A lysine on a loop of the target, held in salt bridges by aspartates of an antibody Fv, marks the site studied here. The target is a saposin B-type domain-containing protein from Percomorphaceae. All structures and changes in binding come from computational prediction, with nothing measured at the bench.

Target sequence: MLTDAEAITFCTLCLFIIKKLESLLPKNMTEDAIKKVMGEVCNLMPEHYKDQCDDFINKYGVEIVEFLLSSAAPHTICTLLHLCLFNEQPVPGLSLLLYS

Starting Fv: VH: EVKLHQSGAELVNPGASVKISCKAPGYTDDLKSMEWVKQRPGHGLEWIGEIDPEDGDTNYNEKFKDKATFTADTSSNTAYMQLSSLTSDDSAVYYCAKDPYVYWGQGTTVTVSS VL: DIELTQSPSSMYASLGERVTITCKASQDIGRLLNWFQQKPGKSPKTLIYHTRYLRDGVPSRFSGSGSGQDYSLIISSLEFEDMGIYYCLQKISGSATFGGGTKLELK

The predicted pose of the binder on its target:
Amino acid sequence: MLTDAEAITFCTLCLFIIKKLESLLPKNMTEDAIKKVMGEVCNLMPEHYKDQCDDFINKYGVEIVEFLLSSAAPHTICTLLHLCLFNEQPVPGLSLLLYS
Amino acid sequence: EVKLHQSGAELVNPGASVKISCKAPGYTDDLKSMEWVKQRPGHGLEWIGEIDPEDGDTNYNEKFKDKATFTADTSSNTAYMQLSSLTSDDSAVYYCAKDPYVYWGQGTTVTVSS
Amino acid sequence: DIELTQSPSSMYASLGERVTITCKASQDIGRLLNWFQQKPGKSPKTLIYHTRYLRDGVPSRFSGSGSGQDYSLIISSLEFEDMGIYYCLQKISGSATFGGGTKLELK
């Protein structure tokens, strides 16, 4: 169960949150739409990660709005926030945890 | 490093068409629209438009709406730009870029002979 | 339509000098502005994404700032390898605008 609580990296968390935000938003998103979806996105996390999601949104919310308005890709956003290394990918299995 | 690969240089006659390809490697699964850019000496960079490879949606700069046509093949991670009715004003280096403008192609030189 | 006006169009600077290049937008663009460097015969290279975020591998002597309509690229101490043309870009979904470029040459 390494992937449940201790193995998730800030990169993996960032990528998942940003990908989820993008899936909930239209292509021609507005600042208000982004802020609304950001207020809801952490409810989609497994219970164990909801606090980490809330902390992430609180810390990076302004930057996330700015980057999403520029149509930046999730990996680009997370690299620019210094949470991912270049070419770093999410840990396999996170999606199984989040959808189970 | 992710790098876009464009097709080679073209020497073409006036009135002809040319089709430029731009291939993205498969390492990034969340790449955004493919952007197309024109550069002529003394004219800087001009945005031609973009295509979303997932659904084929396009947006064109009005200046290029009757000049450029975008297509994409998601199975090969390749986008295409066709330039039609070529004139000497179309002689330029053409770039593709993604995410947006984080990854650039190497450029494709199009020369329209006189 | 958004217009970006770069200043100066060209400049000369000495090694070690602090260089400032500006980009003025025709309306508030909410920090949605990128900076690129292009050397002769090469593709553009992204330096700064979204006003102030340096791309990996870009030297720390490069920085960006700005808000609203007024943006700047700063090179704190010019090095020989910094010669080239610098462009700003504003990108939103479905539209993009480039600045006219600033040519930076050694004095």

Numbering is sequential along each chain, not by antibody convention. Binder residues carry VH or VL, and all others are the target's. Each design is compared with the working design, the best so far, which is initially the starting Fv.

Problem. Imagine changing only VH Val102Ile, in CDR-H3. How does predicted affinity compare?

Solution. It is much higher. Valine lies against Thr76, whereas isoleucine reaches Leu80, plausibly a better partner for a hydrophobic side chain. VH Tyr103 now meets Thr76 and VH Asp99 hydrogen-bonds to the Ala73 backbone, although VL Tyr53 leaves Phe67. The change enters the working design.

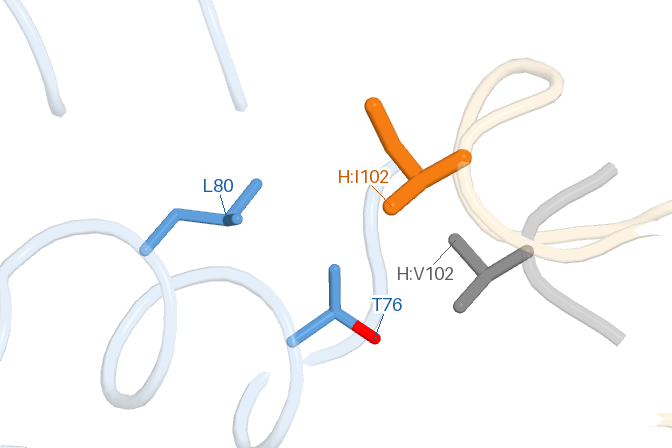
VH Val102Ile beside Thr76 and Leu80, with the old side chain gray, the new one orange and target residues blue. Each close-up shows one of several predicted models, with close polar atoms joined by dashes; the text goes by what most predictions agree on, which may be fewer bonds.

Problem. Does predicted binding go up, down or stay flat after VH Pro100Asn, in CDR-H3?

Solution. Down, sharply. Proline rests on Ser70 and Ala72, but with asparagine the model finds no reliable way to place the binder. The ring may both stiffen the loop and supply a compact nonpolar surface. Proline stays.

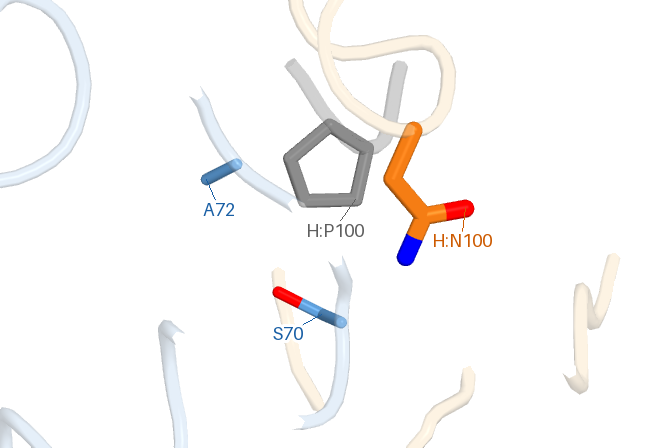
VH Pro100Asn with Ser70 and Ala72.

Problem. Does VL Gly30Leu, in CDR-L1, make the modelled binder stickier?

Solution. Yes, stickier. Glycine makes no consistent contact, while leucine just grazes Leu69. A little hydrophobic burial may help, though so faint a contact hardly explains the gain. Leucine is carried forward.

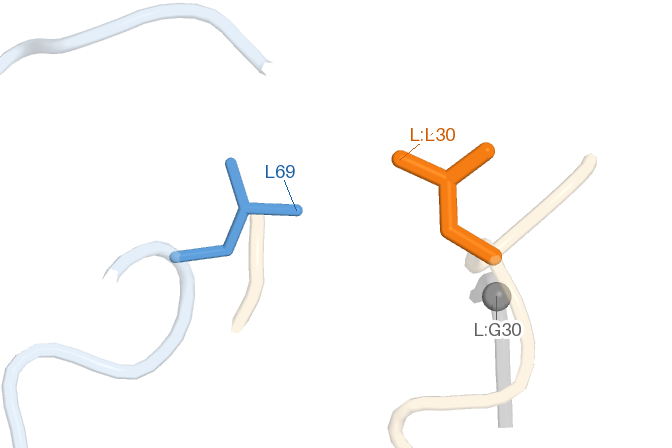
VL Gly30Leu with Leu69.

Problem. Does VL Ser93Asn, in CDR-L3, improve predicted binding?

Solution. Yes. Serine has no lasting partner. Asparagine sits against Asn28 and hydrogen-bonds to the Met29 backbone, while its own backbone bonds to that of Leu69. VH Lys32 and VH Pro100 also settle onto Ala72. The longer amide seems well suited to reaching the loop's exposed backbone, and it joins the working design.

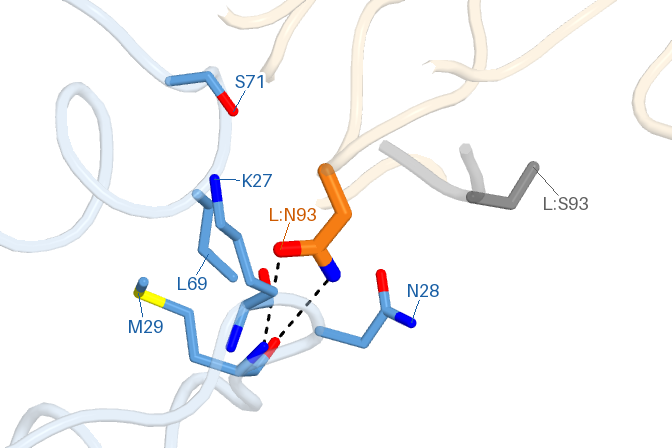
VL Ser93Asn with Lys27, Asn28, Met29, Leu69 and Ser71, the old binder superimposed on the new pose.

Problem. Is VL Lys91His, in CDR-L3, likely to strengthen binding?

Solution. No, it is predicted to weaken it greatly. Lysine brushes Leu69, Ser70 and Ser71, and histidine only Ser70. VL Arg31 gains a salt bridge to Glu66, but VL Asn93 loses its hold on Asn28, Met29 and Leu69. The rigid ring may displace the loop. Lysine remains.

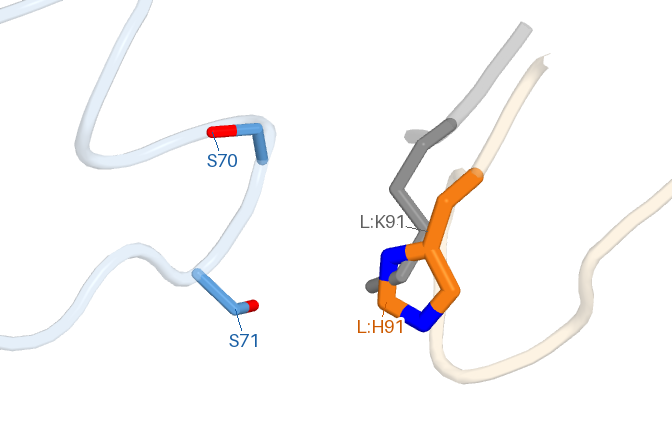
VL Lys91His with Ser70 and Ser71.

Problem. Suppose a design differs only by VH Tyr27Thr, in CDR-H1. How does its computed affinity compare?

Solution. It is roughly unchanged. Tyrosine lies across His75, Asn87 and Gln89. Threonine keeps Asn87, and a hydrogen bond involving backbone now links it to Gln89. The aromatic ring appears dispensable, but with no gain the working design stands.

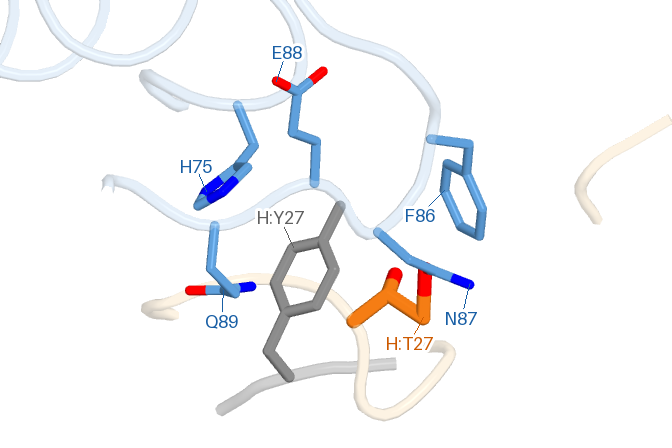
VH Tyr27Thr with His75, Phe86, Asn87, Glu88 and Gln89.

Problem. After VH Tyr101Phe, in CDR-H3, is modelled binding up, down or flat?

Solution. Flat. Neither ring engages the target steadily, so the hydroxyl probably matters little. VH Ile102 picks up Thr76, while VH Tyr27 loses Gln89 and VH Asp99 its bond to Ala73. Tyrosine is retained.

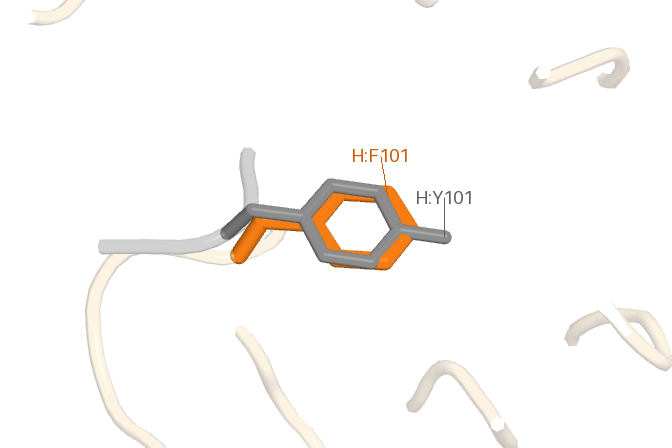
VH Tyr101Phe, with no target residue near enough to draw.

Problem. Is the binder predicted to be stickier with VL Arg31Asn, in CDR-L1?

Solution. No, about equally sticky. Arginine forms a salt bridge with Glu66 in the starting Fv but only skims it in the working design, as does asparagine. Its charge seems to contribute little here. The change is not adopted.

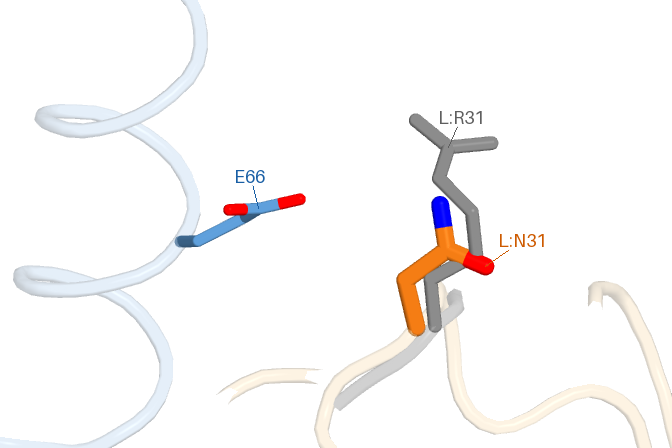
VL Arg31Asn with Glu66.

Problem. Does VL Tyr53Val, in CDR-L2, improve computed binding?

Solution. No, it makes it worse. Tyrosine leans on Glu63 in a target helix, and valine keeps no stable contact. The smaller side chain probably cannot span the gap. Tyrosine stays.

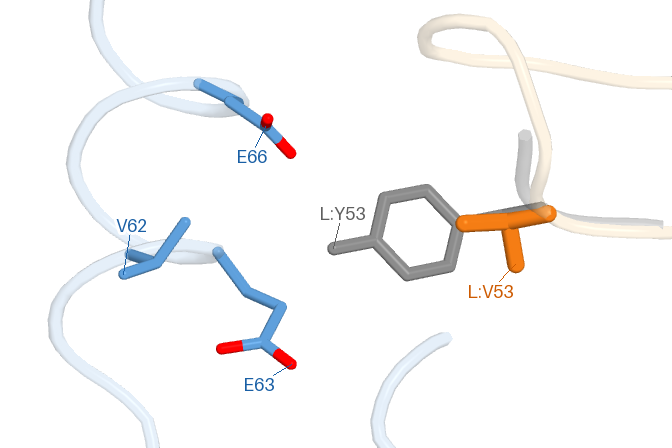
VL Tyr53Val with Val62, Glu63 and Glu66.

Problem. Is VH Lys32Tyr, in CDR-H1, expected to strengthen binding?

Solution. No, the prediction is weaker binding. Both side chains cover Ser71, Ala72 and Ala73, but only lysine forms a salt bridge with Glu22. VH Tyr27 also shifts from His75 and Gln89 to Phe86. Losing the charge pair is the likeliest cause, and lysine is kept.

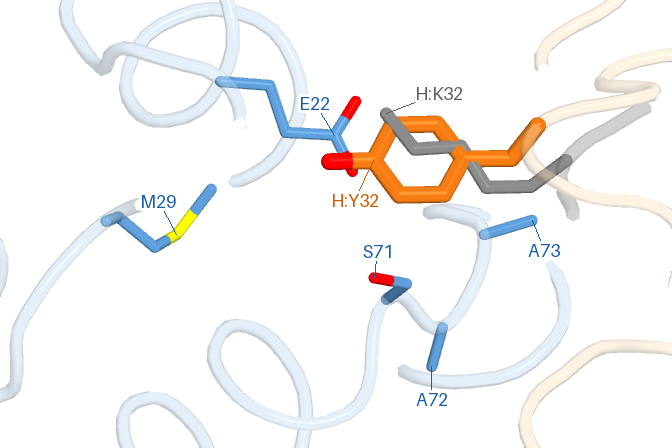
VH Lys32Tyr with Glu22, Met29, Ser71, Ala72 and Ala73.

Problem. Picture the working design with VH Lys98His, in CDR-H3. How does predicted affinity compare?

Solution. It is lower. Lysine lightly touches Ala73 and Thr76, and histidine has no regular partner. VH Asp30 loses Pro74, although VH Tyr27 gains Phe86 and VL Lys91 bonds to the Ser70 backbone. These mixed shifts offer no clear explanation. Lysine remains.

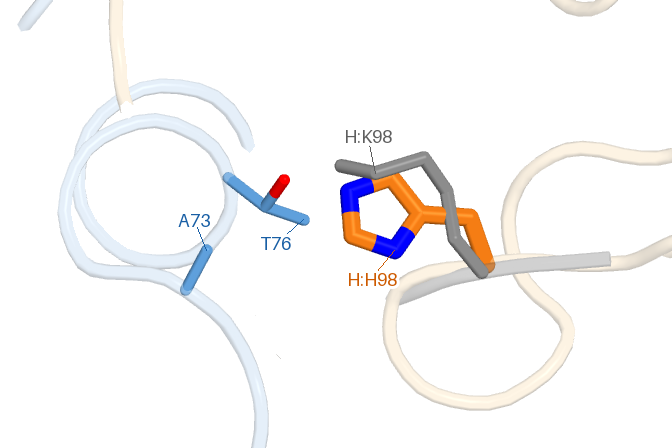
VH Lys98His with Ala73 and Thr76.

Problem. Up, down or flat: what is predicted for binding after the CDR-H3 reversal VH Ile102Val?

Solution. Down. Valine now contacts Leu80 just as isoleucine does, so merely reaching it is not enough. VH Asp30 loses Pro74 and VH Lys32 loses Ala72, while VH Tyr27 gains Phe86. Isoleucine's extra carbon probably fills the space better, and it stays.

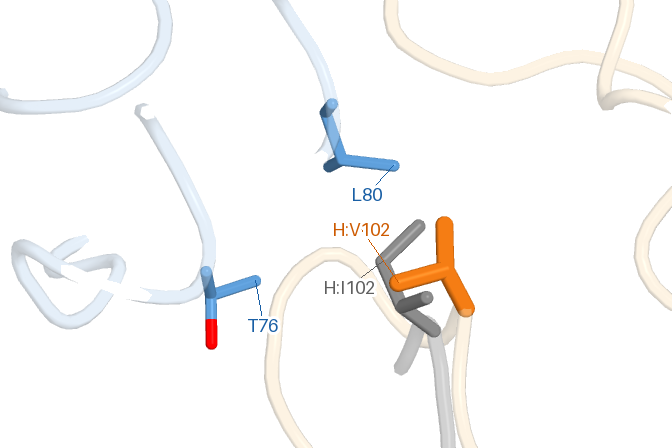
VH Ile102Val with Thr76 and Leu80.

Problem. Does VH Ser33Thr, in CDR-H1, make the binder stickier in the model?

Solution. No, it is about as sticky. Either residue only glances off Ser71, and VH Tyr27 slips from His75. The added methyl seems to find nothing useful to bury. Serine is retained.

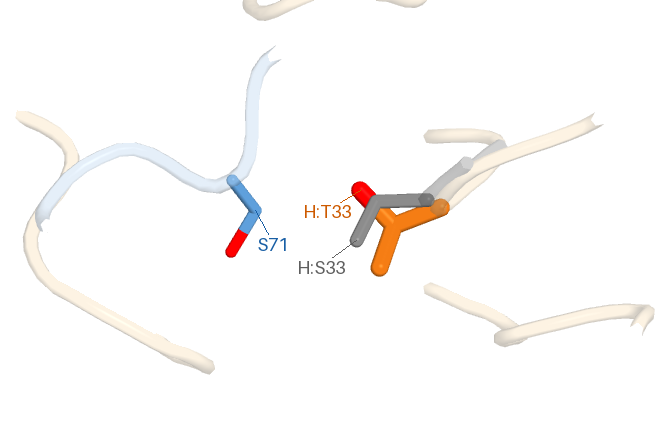
VH Ser33Thr with Ser71.

Problem. Does VL Leu32Lys, in CDR-L1, improve predicted binding?

Solution. No, it makes it far worse. Leucine nestles against Glu66 and Leu69. Lysine keeps Leu69 and bonds to its backbone, but does not pair with Glu66. Salt bridges appear from VH Asp30 to Lys19 and VL Arg31 to Glu66, and VL Tyr53 hydrogen-bonds to Glu66. Yet VH Ile102 loses Leu80, VH Pro100 loses Ser70 and VH Asp30 loses its bond to His75. A charge here probably unsettles the central packing. Leucine stays.

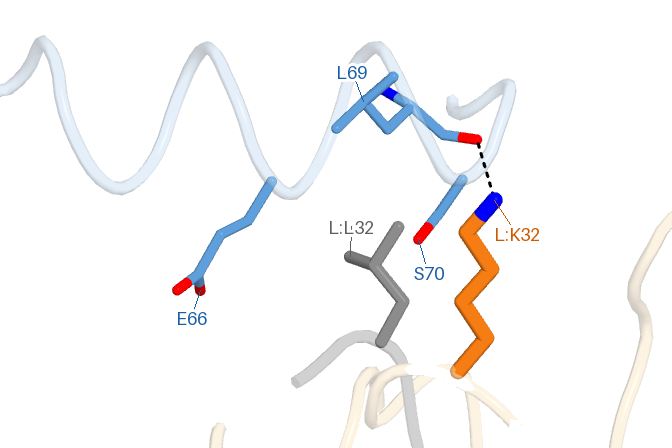
VL Leu32Lys with Glu66, Leu69 and Ser70.

Problem. Is VH Asp99Asn, in CDR-H3, likely to strengthen binding?

Solution. No, it is predicted to be neutral. Aspartate hydrogen-bonds to Thr76 and the Ala73 backbone, whereas asparagine turns to the Ser70 backbone. VH Ser33 gains Ser71 and VH Pro100 gains Leu80, while VH Asp30 loses Pro74, VH Lys32 loses Ala72 and VH Asp57 loses Lys27. The trades may cancel. Aspartate is kept.

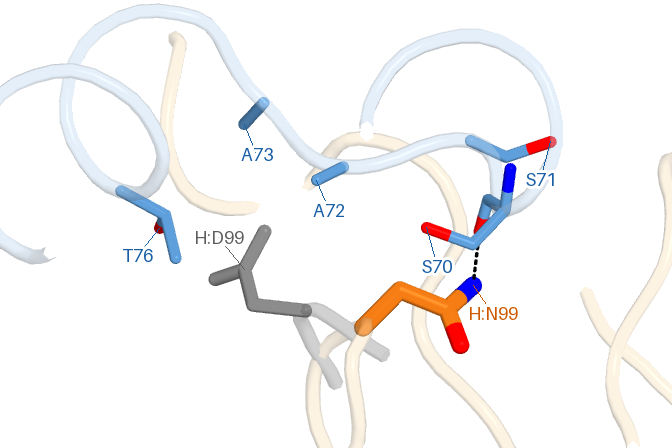
VH Asp99Asn with Ser70, Ser71, Ala72, Ala73 and Thr76.

The best design overall combines VH Val102Ile, VL Gly30Leu and VL Ser93Asn. It is predicted to bind far better than the starting Fv, with moderate confidence in the modelled interface.

Final Fv: VH: EVKLHQSGAELVNPGASVKISCKAPGYTDDLKSMEWVKQRPGHGLEWIGEIDPEDGDTNYNEKFKDKATFTADTSSNTAYMQLSSLTSDDSAVYYCAKDPYIYWGQGTTVTVSS VL: DIELTQSPSSMYASLGERVTITCKASQDILRLLNWFQQKPGKSPKTLIYHTRYLRDGVPSRFSGSGSGQDYSLIISSLEFEDMGIYYCLQKINGSATFGGGTKLELK

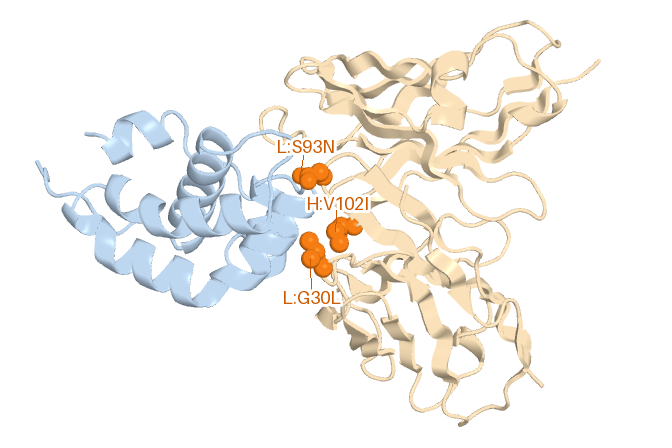
The final complex, with the target pale blue, the binder pale orange and the changed side chains as orange spheres.

The predictions favor nonpolar packing along the target from Glu66 to Leu80: isoleucine at VH 102 against Leu80, proline at VH 100 over Ser70 and Ala72, and leucines at VL 30 and VL 32 by Leu69. Around this, they favor asparagine at VL 93 for the Met29 backbone, lysine at VH 32 for Glu22, and tyrosine's reach at VL 53 for Glu63. VH Asp52, VH Asp55 and VH Asp57 pair with Lys27, though their contribution is untested. VH 27, VH 33, VH 99, VH 101 and VL 31 tolerate the changes tried. The predictions argue against histidine at VL 91 or VH 98, asparagine at VH 100, lysine at VL 32, and gaining salt bridges at the cost of the central fit.